How can a small helical protein grip a surface where sulfur-containing side chains and exposed loop backbone lie among charges of both signs? That is the problem posed by this site on bacterial ferredoxin:thioredoxin reductase.

Target sequence: MNDTIEKFETDARKLVDDYVAENPYELNPDSHHVDKIIKSLAKRKLKNGFFYCPCRMLSDDKEIDAKIICPCEYHKEEIEKDGICSCDLFVSPDYKPASAV

Starting 94-residue minibinder: NRARMVRRIRRLVRGSTRRGRRIIELYIRILELAQRLRNRAFVNMPEEAARDLEHVSEMVRRGEDYDRIIEILESMLEQLQDALQMQREDEENQ

Backbone model:
Amino acid sequence: MNDTIEKFETDARKLVDDYVAENPYELNPDSHHVDKIIKSLAKRKLKNGFFYCPCRMLSDDKEIDAKIICPCEYHKEEIEKDGICSCDLFVSPDYKPASAV
Amino acid sequence: NRARMVRRIRRLVRGSTRRGRRIIELYIRILELAQRLRNRAFVNMPEEAARDLEHVSEMVRRGEDYDRIIEILESMLEQLQDALQMQREDEENQ
């Protein structure tokens, strides 16, 4: 009934928290960035009907768009390679921010 | 590169109609906004936007409906404006 931005923010937070609880990844320790991504996921749900990654372009192709519903098809490979996915949401457990290097 | 893409869409659209001029305007605006993205989180958006614009150029070449093409371009523009807004908010918090 109430498809509000606040409801979708709650749903996006739960989606992300559930994912890291069930998988060998963690959230980026930059909680301010994580909060912005969650708000942007909520906007994507409100505007486009799914939690599309806010850091990638939606296209005129449903097959391409399905690949970027959070967590996107690409995040595991990116985390394995770089320690962090390209939208800076999920990290490997041993990820060290650039300042620690 | 950007200049090559702009020359191609201008050639393909035959910008004598209102809708043709709108397509060229949106296309150029999208390229301009994509160049302003600097936040690492948007590292993929410039190349994805360019790929989508090349798809639009191919749609124009095939003679697809200009109203549909305009809808696609307007959606791309809105997405880039949203990303740039998030980028500005990040810069204000630093």

Every structure and outcome here is computed, and none rests on a binding measurement.

At the start, a binder loop meets target C55 and the stretch from C85 to D88. Binder helix 3 lies against target C55, R56 and M57, while helix 4 reaches M57, L58, D60 and a helix bearing K36, R44 and K47. Each trial alters the parent sequence, meaning the best design so far, and its changes are kept only if they improve on it.

Were the binder to carry L80M, how would it fare against the parent sequence? Likely worse. In helix 4, both leucine and methionine rest against target M57, so the contacts do not explain the loss. The more flexible methionine may cost more to hold in place.

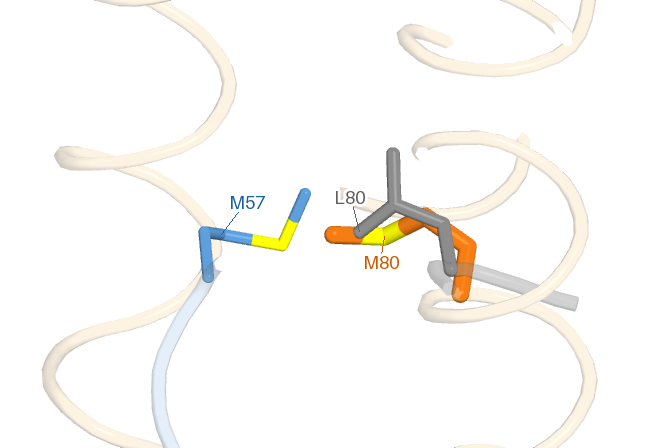
L80M beside target M57, with the old side chain gray, the new one orange and the target blue. Only one of the repeated predictions is pictured each time, with dashes for its possible hydrogen bonds; some don't hold up in repeat predictions, and the text doesn't count them.

Does M45V+Q79M strengthen or weaken the complex? It is predicted to weaken it greatly. Binder M45 in helix 3 covers target C55, R56 and M57, while Q79 in helix 4 hydrogen-bonds to target R44 and the L58 backbone. The variant cannot be placed reliably on the target. Valine's shorter reach and the loss of glutamine's amide could both contribute.

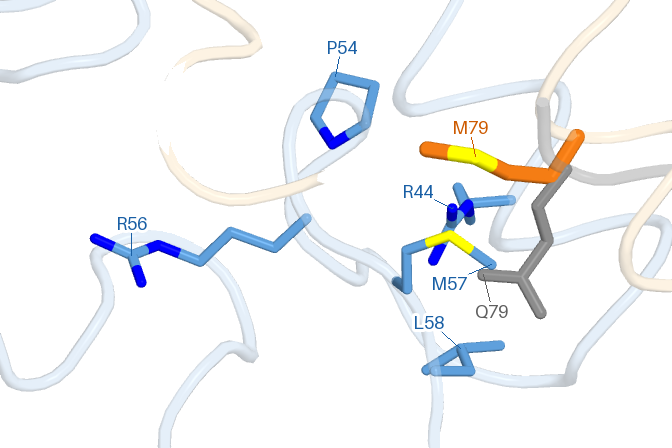
Q79M with target R44, P54, R56, M57 and L58.

Is M45W+I72R a better binder, a worse one or equivalent? Worse, by prediction. Tryptophan keeps methionine's partners and adds a hydrogen bond to the target C55 backbone. In helix 4, arginine replaces contact with target D60 by a bond to the S59 backbone. However, binder R40, A41 and F42 each lose a contact, suggesting that the bulky ring may displace their loop.

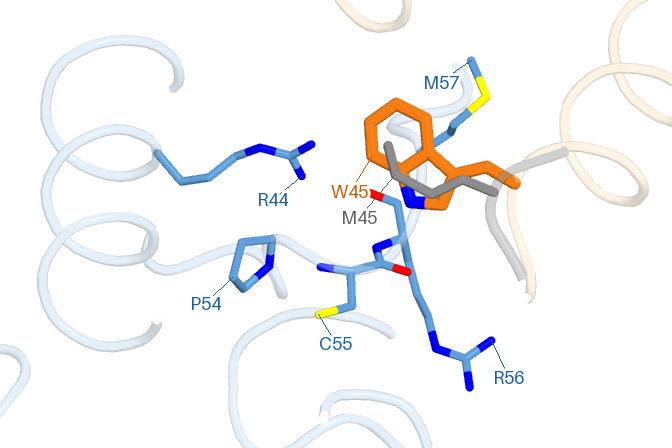
M45W with target C55, R56 and M57.

Is F42M+E78W worth pursuing? Not for binding, which is predicted to stay about the same. Methionine in the loop only grazes target C55, where phenylalanine made contact. Tryptophan in helix 4 trades a salt bridge to target K47 for packing along K43, R44 and K47. Nearby hydrogen bonds also shift, and gains may offset losses.

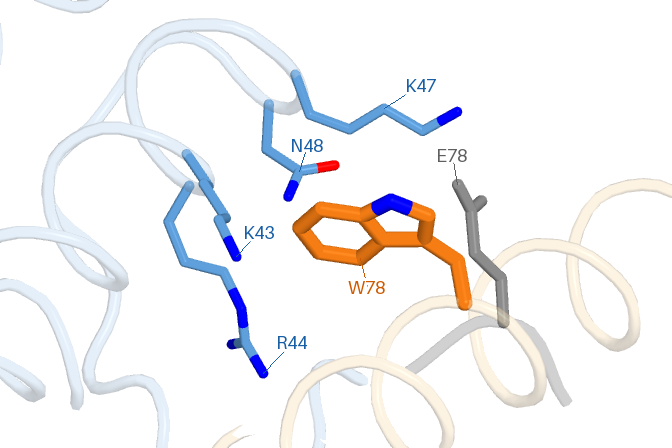
E78W with target K43, R44, K47 and N48.

Does N44K+Q81E reduce the binder's hold on the target? No, the modelled hold is essentially unaffected. Lysine in helix 3 lies against target S86 instead of hydrogen-bonding to it, suggesting that this bond is dispensable. Binder position 81 in helix 4 has no lasting target contact either way, while binder M86 gains one with target I37.

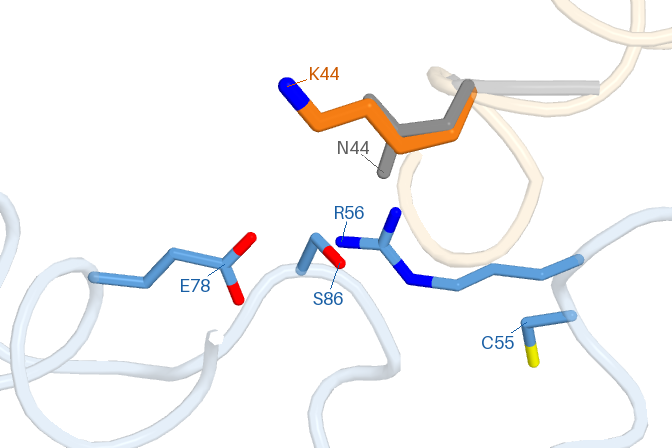
N44K with target C55, R56, E78 and S86.

How would a binder carrying N44D compare with the parent sequence? Likely far worse. Aspartate exchanges the hydrogen bond to target S86 for a salt bridge with R56, and binder R40 loses its bond to the target C85 backbone. Since lysine is tolerated here, negative charge may be the trouble, perhaps because target E78 is nearby.

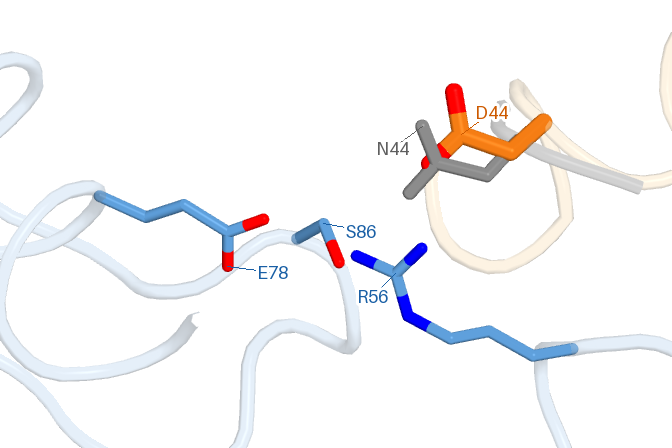
N44D with target R56, E78 and S86.

Does N39R+D52N make the complex stronger or weaker? Stronger, as computed, and both changes enter the parent sequence. Binder D52 in helix 3 only skims target M57, L58 and S59, whereas asparagine hydrogen-bonds to the L58 backbone. An amide can donate a hydrogen bond, which a carboxylate cannot. That is a plausible explanation, though loop position 39, without steady target contact before or after, could contribute too.

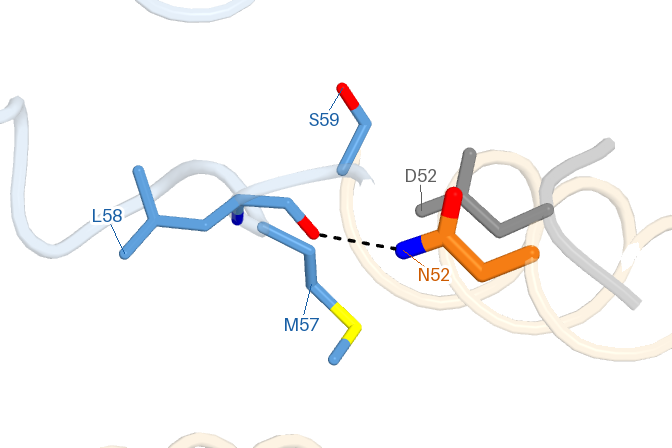
D52N with target M57, L58 and S59.

How does R40L+M45L rate: better, worse or equivalent? It is predicted to bind far worse, and no dependable bound arrangement emerges. Leucine cannot reproduce binder R40's salt bridge to target D88 or its hydrogen bond to the C85 backbone. At position 45, a branched leucine may also fit target C55, R56 and M57 less well than methionine.

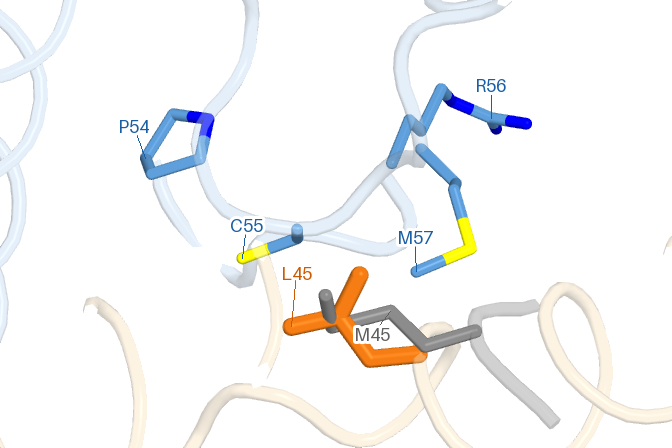
M45L with target P54, C55, R56 and M57.

Is the R40K+D90N variant worth pursuing? No, it is expected to bind worse. Lysine retains the salt bridge to target D88 but loses the bond to the C85 backbone. In helix 4, asparagine reduces the salt bridge with target K36 to a hydrogen bond. Either loss could matter; arginine's broad tip seems better suited than lysine's to engaging both partners.

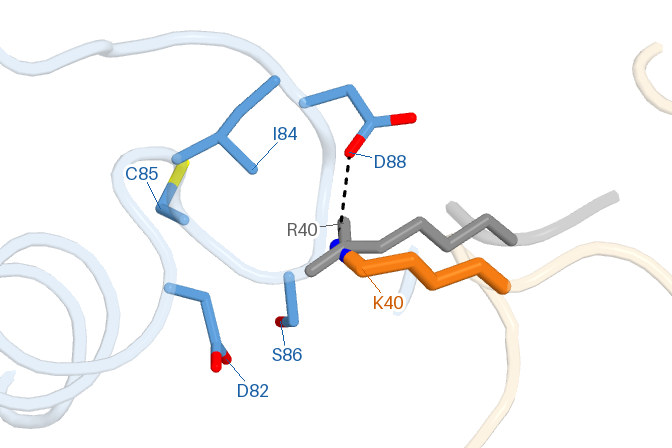
R40K with target C85, S86 and D88.

Does E78Q loosen the binder's hold? No, the predicted hold is about the same. Binder E78 forms a salt bridge with target K47, which glutamine scarcely reaches. Elsewhere, binder H55 gains a bond to target D60, while binder D82 and N93 lose contacts with target K43 and H32. The bridge at position 78 appears to add little.

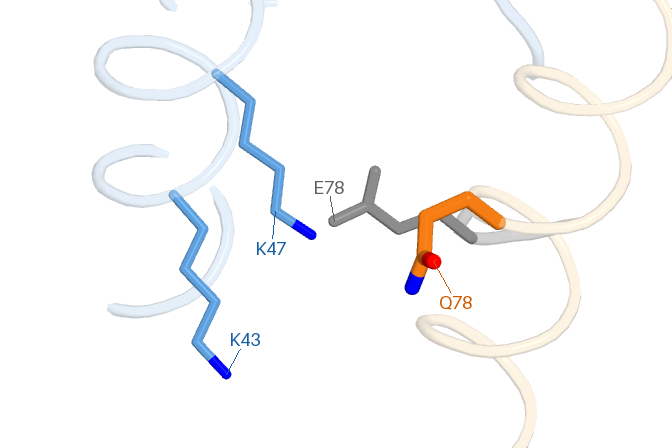
E78Q with target K43 and K47.

Were the binder to carry R40N+E78D, how would it fare? Likely worse than the parent sequence. Aspartate preserves the salt bridge to target K47, but the short asparagine gives up target C85 and D88 and merely brushes S86. Given the earlier tolerance at binder position 78, losing arginine is the likelier cause.

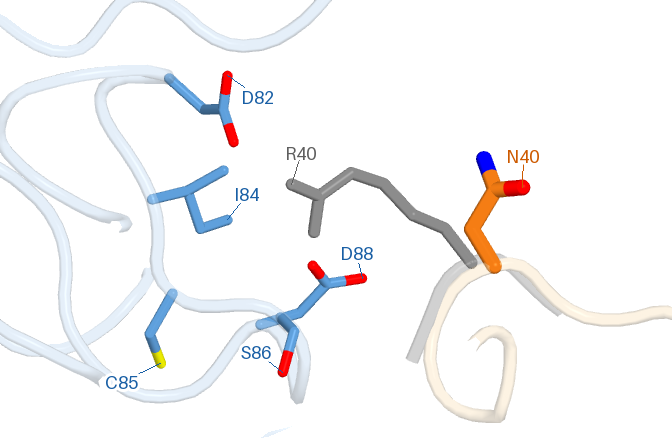
R40N with target C85, S86 and D88.

Does E48K+I72M strengthen or weaken the complex? It weakens the modelled complex. Binder E48 in helix 3 pairs with target R56 and hydrogen-bonds to the M57 backbone; lysine keeps only packing against M57. Binder N44 also loses its bond to target S86. Methionine at 72 makes fuller contact with target D60, but probably cannot compensate for a positive charge placed beside R56.

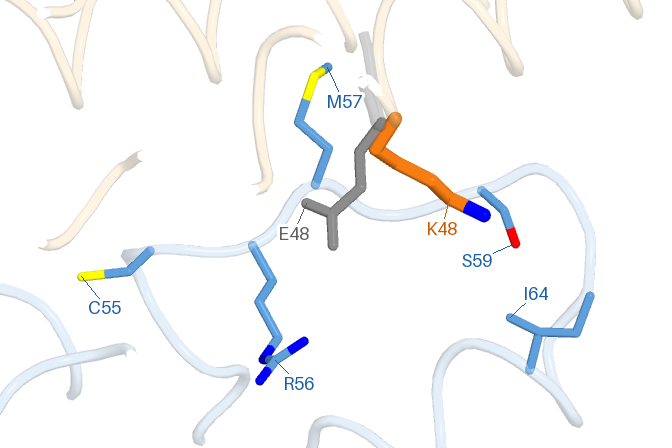
E48K with target R56, M57 and S59.

Is N52H+D90R better, worse or equivalent as a binder? Far worse, by prediction. Histidine keeps the bond to the target L58 backbone and adds contact with M57 and S59. Arginine abandons target K36 to lie against H33 and pair with D88. These added contacts do not explain the drop, though crowding at position 52 or repulsion from target K36 might.

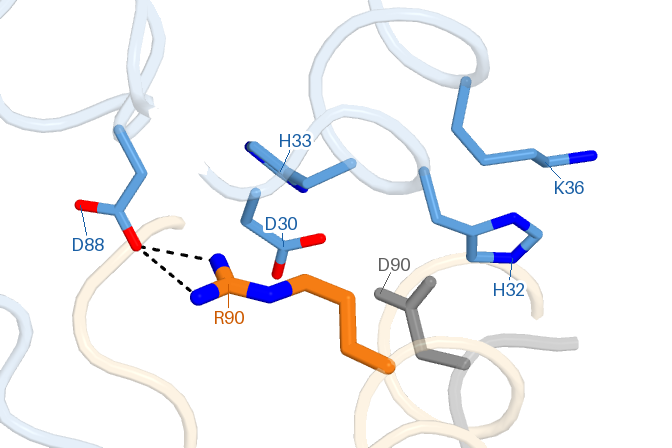
D90R with target H33, K36 and D88.

Is A41I worth pursuing? Yes, it is predicted to bind better, and it joins the parent sequence. Alanine in the binder loop touches only target C87, whereas isoleucine reaches H33, C55, C87 and D88. The larger nonpolar side chain probably fills unused space, and the gain comes despite binder N44 losing its bond to target S86.

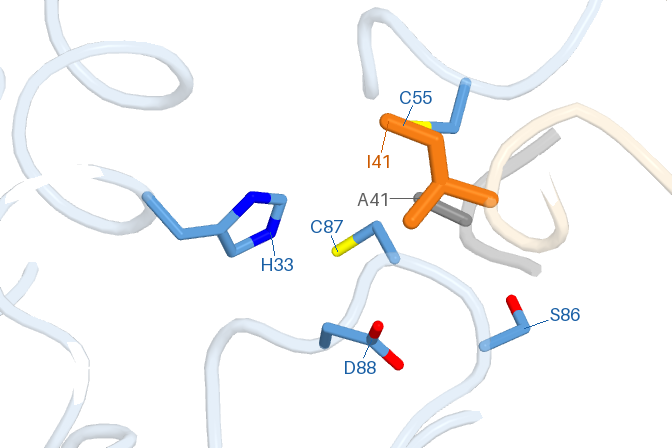
A41I with target H33, C55, C87 and D88.

Does P46K+S57N reduce how well the binder holds on? No, the computed hold becomes firmer, and both changes are kept. Neither of these helix 3 positions has steady target contact before or after, so the effect seems indirect. Binder N44 regains its bond to target S86 and meets R56, while binder A49 gains packing against target M57 as E48 loses it. Replacing proline might let the helix settle differently, but neither change is tested alone.

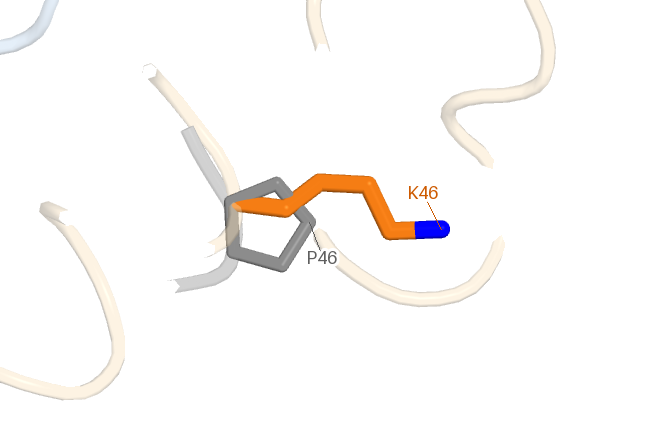
P46K, with no target residue near enough to draw.

How would a binder carrying F42I+Q79M fare against the parent sequence? Likely far worse. Isoleucine loses phenylalanine's contact with target C55. Methionine still lies against target R44 and M57, but lacks glutamine's hydrogen bonds to R44 and the L58 backbone. Both trials containing Q79M fare very poorly, which suggests that the amide matters without isolating its effect.

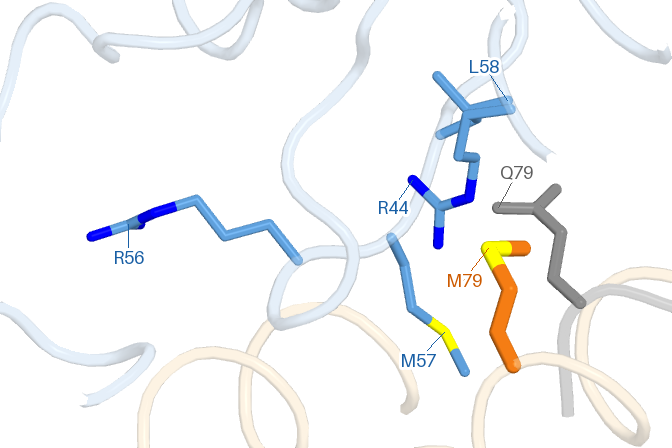
Q79M with target R44, R56, M57 and L58.

Does M45D+M76F make the complex stronger or weaker? Much weaker, as modelled. Aspartate hardly meets target C55 and leaves R56 and M57, while binder I41 loses target H33, C55 and C87. Phenylalanine in helix 4 keeps contact with target M57 and adds S59. The likelier culprit is therefore the short, charged residue where methionine supplied nonpolar packing.

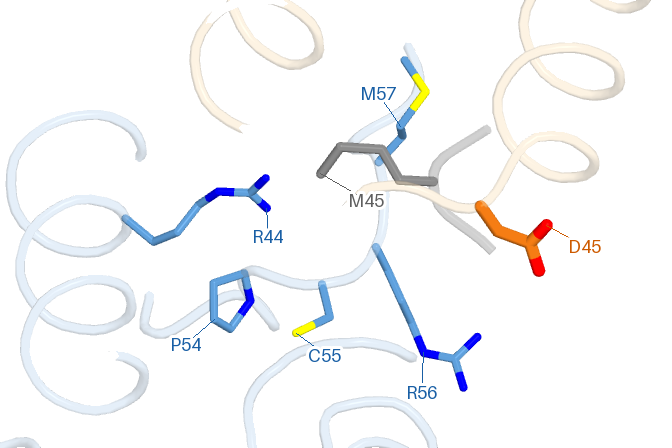
M45D with target C55, R56 and M57.

The best design overall carries N39R+A41I+P46K+D52N+S57N. It is predicted to be far better than the start, with a confidently modelled interface.

Final sequence: NRARMVRRIRRLVRGSTRRGRRIIELYIRILELAQRLRRRIFVNMKEEAARNLEHVNEMVRRGEDYDRIIEILESMLEQLQDALQMQREDEENQ

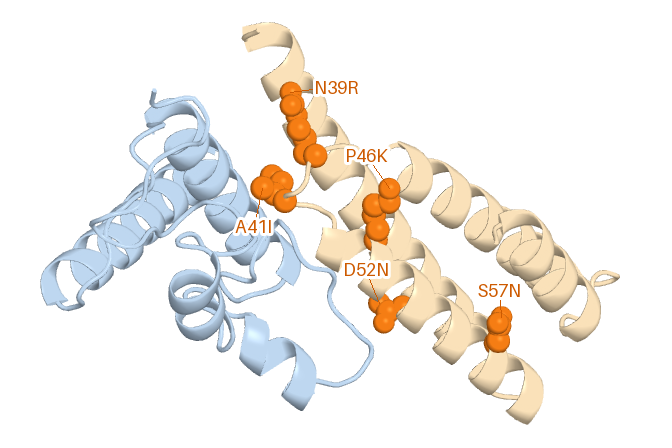
The final complex, with the target pale blue, the binder pale orange and side chains that differ from the start as orange spheres.

For this target, the predictions favor nonpolar packing around its C55, M57 and C87. The binder supplies this with isoleucine at 41, methionine at 45 and leucine at 80, supported by F42, A49 and M76. Around that core, they favor amides at binder positions 52 and 79 to bond with the target L58 backbone, along with matched charges: binder R40 with target D88, binder E48 with target R56, and binder D90 with target K36. Binder position 78 appears tolerant, and K46 with N57 helps from outside the interface.

The predictions argue against aspartate at binder position 44 and methionine at 80, each tested alone. With less certainty, because the changes come in pairs, they also argue against replacing binder R40 or M45, removing the amide at 79, or reversing the charge at 48 or 90.